A tryptophan, flanked by phenylalanines, marks the site used here on the ribonuclease VapC. Beside this aromatic patch runs a helix lined with glutamates.

The target sequence is: MITYLVDTSALWHLFRTPGALRPWEGHIAAGVLHLCEPTRAEFLYSATSPSHRDELAEELDALCLLSPVPKNAWRWVDTAQYKLSQRGQHRAAGAIDLLVCATAVHHGHTVLHVDNDFVTVAGVLKEVQQRDVRA

The starting nanobody is: EVQLVESGGGLVQAGGSLRLSCAASGFTVDGRSMGWYRQAPGKQRVVVASINSFGVIEYPDSVKGRFTISRDNAKNTVYLQMNSLKPEDTAVYYCAKIRLARGGRAAHWGQGTQVTVSS

Folding the sequences together gives this model.
Amino acid sequence: MITYLVDTSALWHLFRTPGALRPWEGHIAAGVLHLCEPTRAEFLYSATSPSHRDELAEELDALCLLSPVPKNAWRWVDTAQYKLSQRGQHRAAGAIDLLVCATAVHHGHTVLHVDNDFVTVAGVLKEVQQRDVRA
Amino acid sequence: EVQLVESGGGLVQAGGSLRLSCAASGFTVDGRSMGWYRQAPGKQRVVVASINSFGVIEYPDSVKGRFTISRDNAKNTVYLQMNSLKPEDTAVYYCAKIRLARGGRAAHWGQGTQVTVSS
Repeated sequence: MITYLVDTSALWHLFRTPGALRPWEGHIAAGVLHLCEPTRAEFLYSATSPSHRDELAEELDALCLLSPVPKNAWRWVDTAQYKLSQRGQHRAAGAIDLLVCATAVHHGHTVLHVDNDFVTVAGVLKEVQQRDVRA
Repeated sequence: EVQLVESGGGLVQAGGSLRLSCAASGFTVDGRSMGWYRQAPGKQRVVVASINSFGVIEYPDSVKGRFTISRDNAKNTVYLQMNSLKPEDTAVYYCAKIRLARGGRAAHWGQGTQVTVSS
């Protein structure tokens, strides 16, 4: 059973694109979609009022289970940045994207996204699995 | 306590218009996912308009171009403007607060308002 860690880019797609949630209804019911702390914070940053923030938080809680960032995530991020730099690609992913990758690797999740940066990272760091939410 | 109170239903001739209102209390409609549903006798309750927490609006093909959902945050009210009404639109109309991650499933319903379209 494939489990997913949903990136902010995929959350925006799922909630803002008409019909985007429909293919994922079975996955939501099966509890295979996951969210980590930095992604939650990044998504809720967009709220325009306390009422709107509560609504977004309720939607995230209905969509995803929590997968916490592991304590050793920063060691993984340091190694990942070095490996990317060896390929001339150190700018391919920011710290939040790499934390999402570290968290996904730790829990055995596939990163679900709409962000080619994850494709680039997975090309260098083979333990990272990724899927475009539209595919 | 969440309450939704629909009003504005009635009898109208085919080709006519009605505006339904849904007054909400116990929560603020601003930024919330809301919908209008209808239920004809012996049929399942079906969605006829929705507006999500990002302002994305959807209509089924059967009412697209004829029905318009809107909200007035100052009055904490959601509207359904129904134009070019047909006898097939005859139903009880319900306002609902919905959850997108659960397929737009209604979390709270109003009591409904009857709309009857005569030929």

Everything said here about structures and binding comes from computational prediction, with nothing measured. Residues are numbered sequentially along each chain.

At the start, binder F54 in CDR2 rests against target W12, F15, R16, F43 and L56. CDR1 and CDR3 meet the target's acidic E55, E58 and E59.

## Positions 33 and 55

What follows from S33->N in CDR1 and G55->H in CDR2? The modelled interface improves greatly, and both mutations are carried forward. N33 keeps the backbone hydrogen bond to target E55 but loses serine's side-chain bond, while H55, like glycine, makes no lasting contact. Elsewhere, binder S53 gains a hydrogen bond to target E59, and binder R99 loses salt bridges. The benefit may be indirect, and neither mutation can claim it alone.

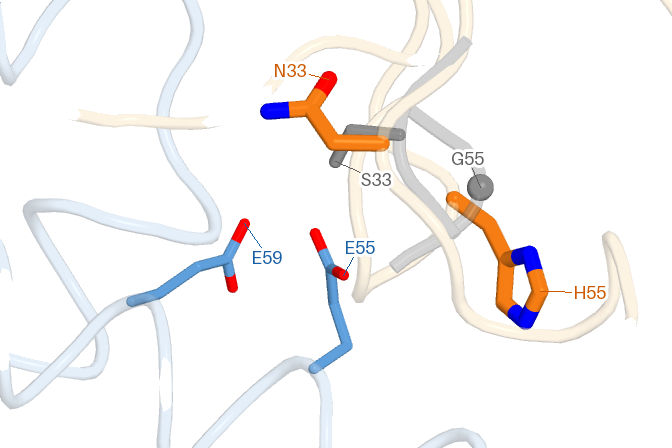
S33->N and G55->H near target E55 and E59, with old side chains gray, new ones orange and target residues blue. Dashes in these pictures mark polar contacts in a single prediction; the text follows the consensus of the predictions, so the two can differ.

## Positions 53 and 54

Can CDR2 take the larger side chains of S53->L and F54->Y? Predicted binding is sharply reduced against the best design so far. S53 had hydrogen bonds to target H52 and E59, and F54 occupied the aromatic patch. The variant cannot be placed reliably, so crowding is only a guess.

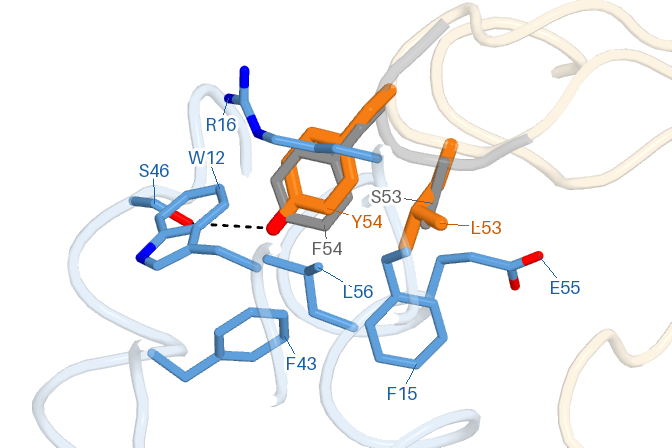
F54->Y and S53->L with target W12, F15, R16 and F43.

## Positions 31, 53 and 107

What if S53->L comes instead with G31->Y in CDR1 and A107->T in CDR3? The modelled interface deteriorates badly. Y31 reaches target T48 and H52, L53 trades serine's hydrogen bonds for packing against target F15, L56 and E59, and T107 makes no steady contact. Binder N33 loses its bond to target E55, suggesting that added packing does not repay lost hydrogen bonds.

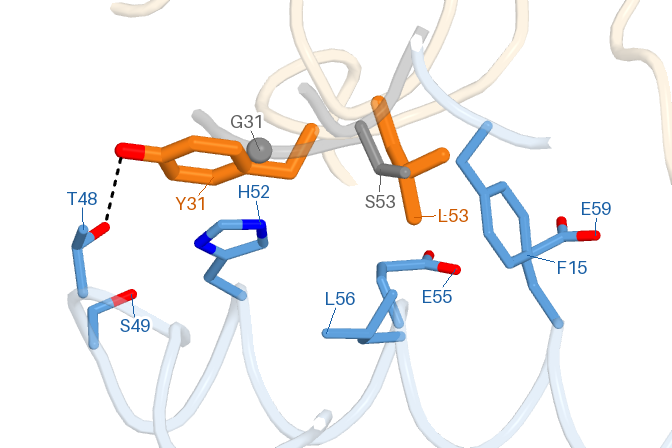
S53->L and G31->Y with target F15, T48, H52 and E59.

## Three arginines

Does an acidic site suit G31->R, S53->R and I98->R, one in each loop? Predicted binding is reduced. R53 forms salt bridges with target E55 and E59, R31 leans on target H52, and R98 finds no partner. The pose shifts, and binder R32, N33 and N52 lose hydrogen bonds, which may outweigh the matched charges.

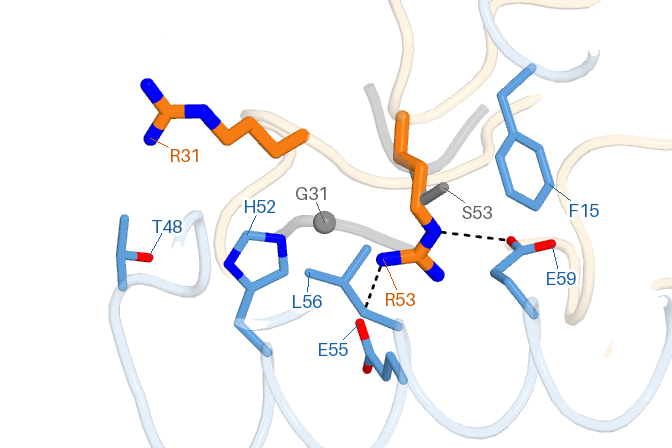
S53->R and G31->R with target H52, E55 and E59.

## Positions 33, 53 and 54

How do S53->L and F54->Y fare alongside the reversion N33->S? Predicted binding is heavily reduced, and no dependable pose emerges to compare with the old contacts. The CDR2 pair thus fares poorly with either asparagine or serine at binder position 33.

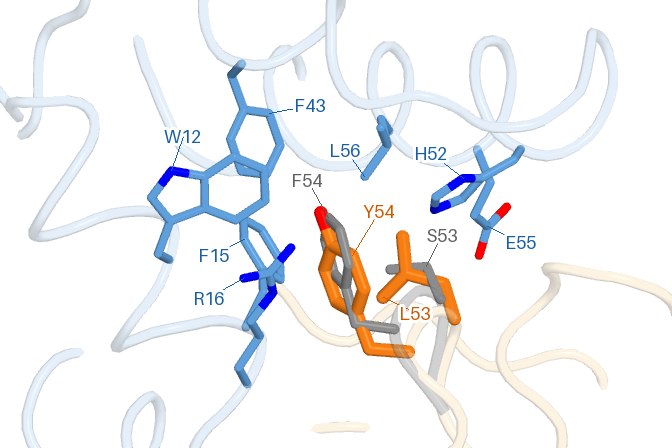
F54->Y and S53->L with target W12, F15, H52 and L56.

## Positions 28 and 58

Do the conservative mutations T28->N in CDR1 and E58->D in CDR2 matter? They do: the modelled interface deteriorates. N28 loses threonine's faint touch on target S51. The shorter D58 stays against target P18 but exchanges a hydrogen bond to target G19 for a salt bridge with R22. Binder R32 and N33 also lose hydrogen bonds, a possible source of the cost.

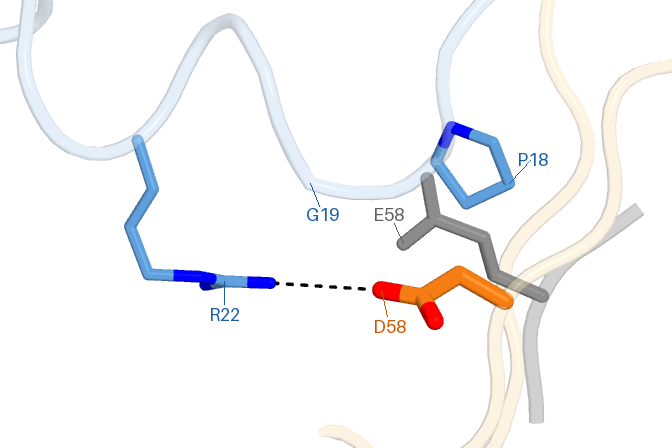
Binder E58->D with target P18, G19 and R22.

## Positions 52 to 54

What happens when N52->F joins S53->L and F54->Y in CDR2? Predicted binding is reduced, though less than with the pair alone. F52 gives up asparagine's hydrogen bond to the backbone of target F15, and L53 again replaces polar bonds with packing. Y54 stays in the aromatic patch and bonds to target H52, but lacks phenylalanine's contact with target F43. Tyrosine apparently can fit, though differently.

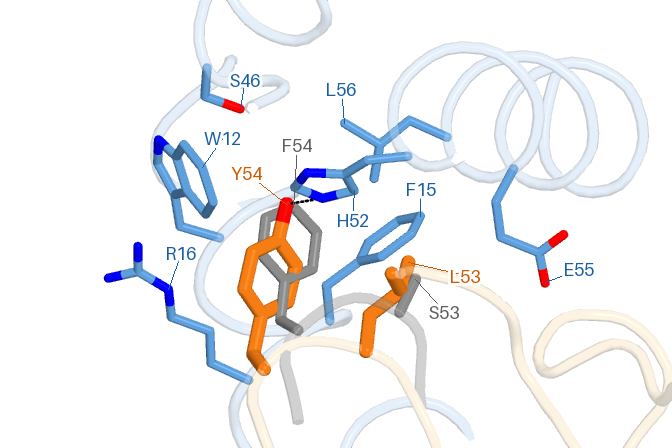
F54->Y and S53->L with target W12, F15, R16 and H52.

## Positions 53 and 99

How does the target receive the hydrophobic pair S53->V in CDR2 and R99->L in CDR3? The modelled interface deteriorates severely. V53 keeps the backbone bond to target H52 and adds packing, but cannot replace serine's bond to target E59. L99 touches target E58 and A62, whereas R99 has no stable contact in the best design so far. Covering carboxylates with nonpolar groups may be costly.

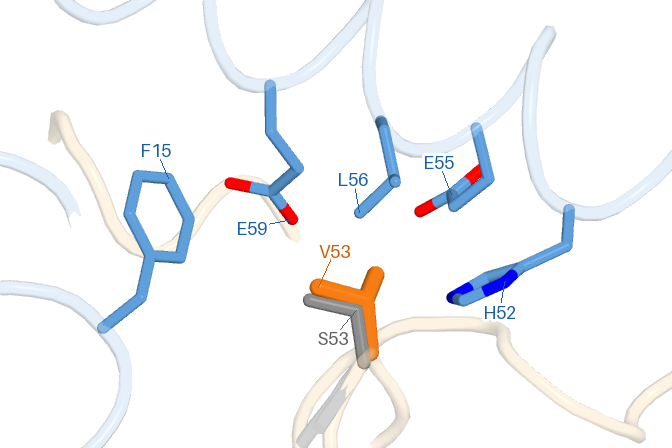
S53->V with target F15, H52, E55 and E59.

## Positions 30 and 102

What about D30->S in CDR1 with R102->M in CDR3? Predicted binding is reduced. Position 30 only grazes the target either way. M102 loses arginine's hydrogen bond to the backbone of target A29 and merely brushes target E25, which may contribute.

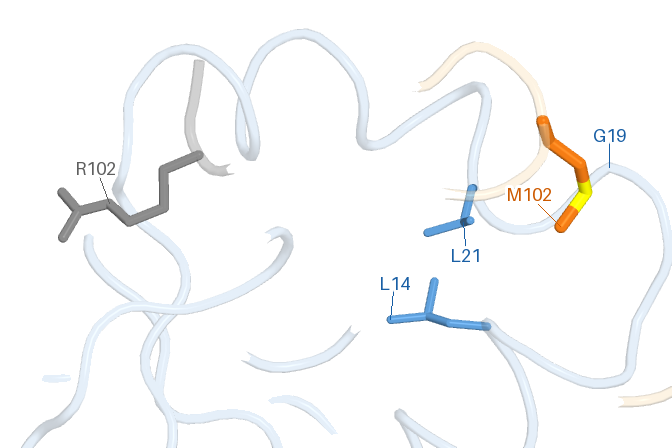
R102->M near target L14, G19 and L21, with the old binder laid onto the new pose.

## Positions 31 and 100

What comes of stiffening CDR1 and CDR3 with G31->A and L100->P? The modelled interface deteriorates markedly. A31 settles against target H52, while P100 keeps leucine's contact with target E59 but loses L63. Proline also lacks a backbone NH to offer a glutamate, and may constrain the loop unfavorably.

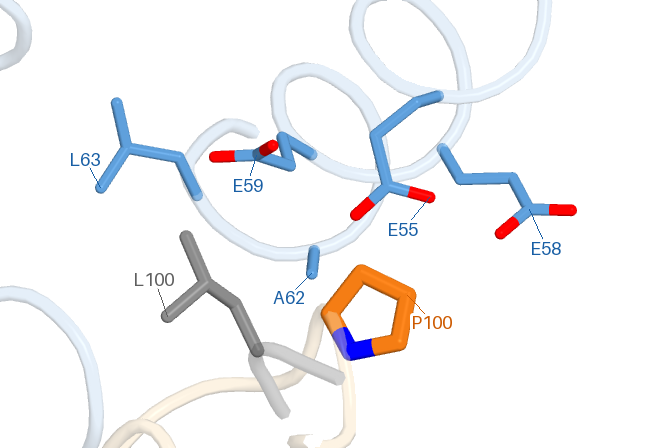
L100->P with target E59, A62 and L63.

## Positions 53, 58 and 101

How do S53->H and E58->Q in CDR2 combine with A101->Y in CDR3? Predicted binding is greatly reduced. Yet H53 hydrogen-bonds to target E55 and E59, and Y101 reaches target I28 and L63, beyond alanine's range. Q58 loses the bond to target G19, and binder N33 its bond to target E55, but the contacts do not explain so large a drop.

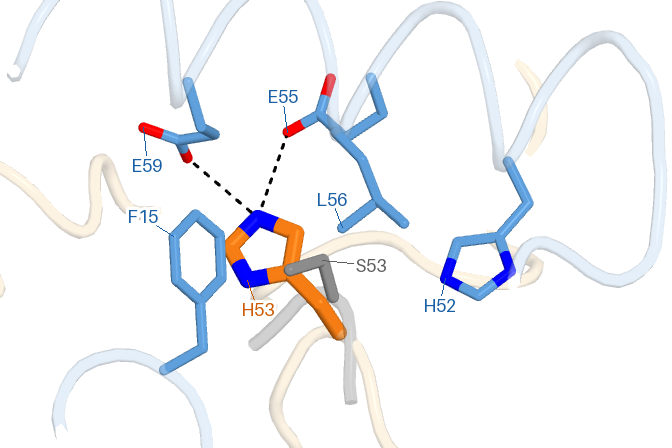
S53->H with target F15, H52, E55 and E59.

## Positions 32, 100 and 102

Where does R32->T in CDR1 lead, together with L100->I and R102->Y in CDR3? Predicted binding is essentially unchanged, and the mutations are not kept. T32 loses arginine's salt bridge to target E55 and bond to S51, and Y102 lets go of target A29. In a shifted pose, I100 reaches target F15 and L21, and the CDR3 backbone bonds to target E59. Gains and losses seem to cancel.

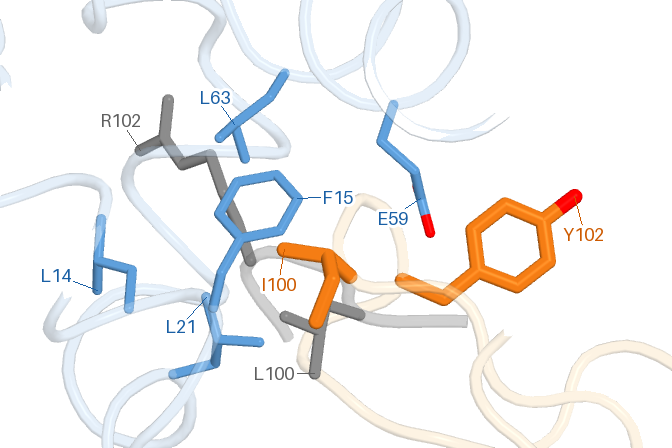
L100->I and R102->Y near target F15, L21 and E59, with the old binder laid onto the new pose.

## Positions 33, 100 and 102

And N33->V in CDR1 with L100->R and R102->N in CDR3? The modelled interface deteriorates steeply. R100 gains a salt bridge to target E59 but gives up leucine's packing, while V33 and N102 lose the hydrogen bonds to target E55 and A29, respectively. The new charge pair appears insufficient to compensate.

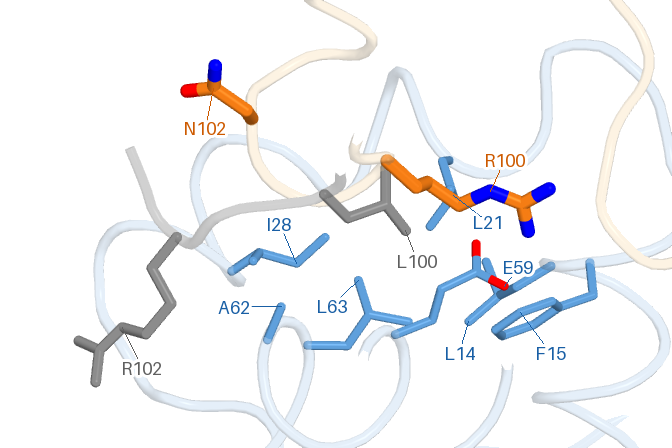
L100->R and R102->N with target F15, E59 and L63.

## Positions 29, 105 and 107

Can V29->L in CDR1, with R105->S and A107->T in CDR3, make a difference? Predicted binding is greatly improved, and all three are carried forward. None of the new residues steadily touches the target, and of the old ones only R105 grazed it, at L21. Binder N33 gains hydrogen bonds to target E55 and E59, although binder S53 and E58 each lose one. The loops may settle differently, but no single mutation can be credited.

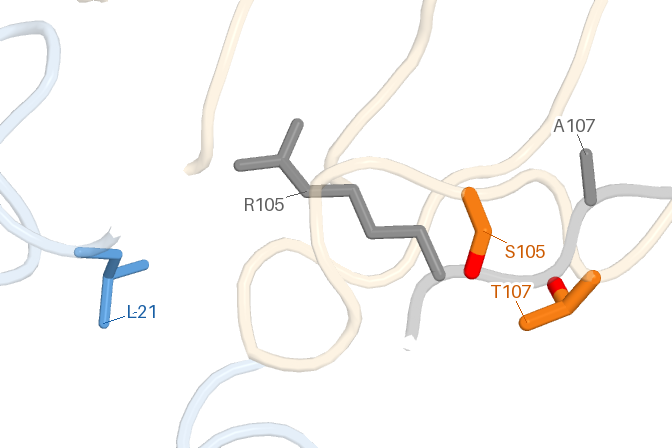
R105->S and A107->T with target L21.

## Positions 97 and 99

What do K97->L and R99->Y in CDR3 do to the new best design so far? Predicted binding is drastically reduced, with no trustworthy pose. In that design K97 and R99 both form salt bridges with target E55 and E58, and R99 also with E59. Removing both positive charges probably leaves the acidic helix poorly matched.

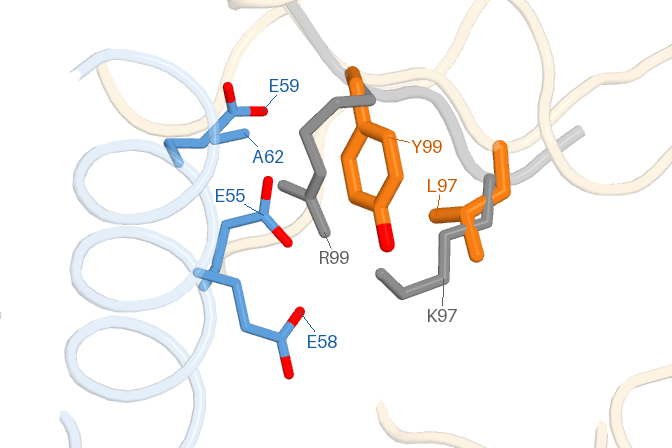
R99->Y and K97->L with target E55, E58, E59 and A62.

## What the predictions favor

The best design overall carries S33->N, G55->H, V29->L, R105->S and A107->T. Its interface is confidently modelled, and predicted binding is far better than at the start.

Its sequence is: EVQLVESGGGLVQAGGSLRLSCAASGFTLDGRNMGWYRQAPGKQRVVVASINSFHVIEYPDSVKGRFTISRDNAKNTVYLQMNSLKPEDTAVYYCAKIRLARGGSATHWGQGTQVTVSS

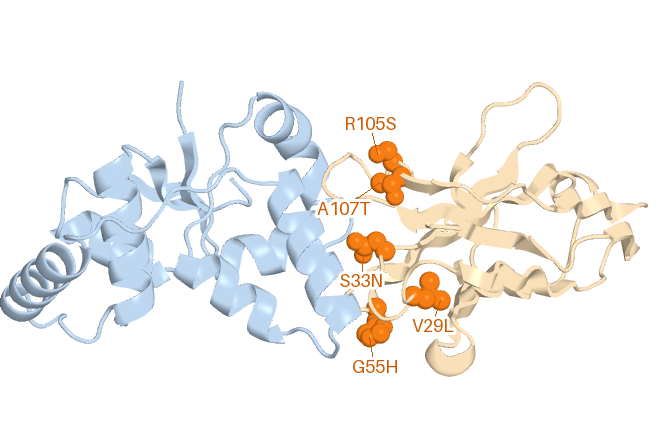
The final complex, with the target pale blue, the binder pale orange and side chains that differ from the start as orange spheres.

Because mutations always came in groups, preferences at single positions are inferences. At the aromatic patch, the predictions favor phenylalanine at binder position 54, beside a small polar S53 and a hydrogen-bonding N52. Along the acidic helix, they favor the binder's hydrogen-bonding N33 and positive K97 and R99. Binder R32 adds salt bridges but appears replaceable. Binder position 100 suits an aliphatic side chain, and the backbone there and at A101 bonds to target E59.

The predictions argue against enlarging binder position 53, placing proline or arginine at 100, or removing the charges at 97 and 99 together. Extra contacts alone are a poor guide, and loop positions that hardly touch the target deserve attention, since both improvements included them.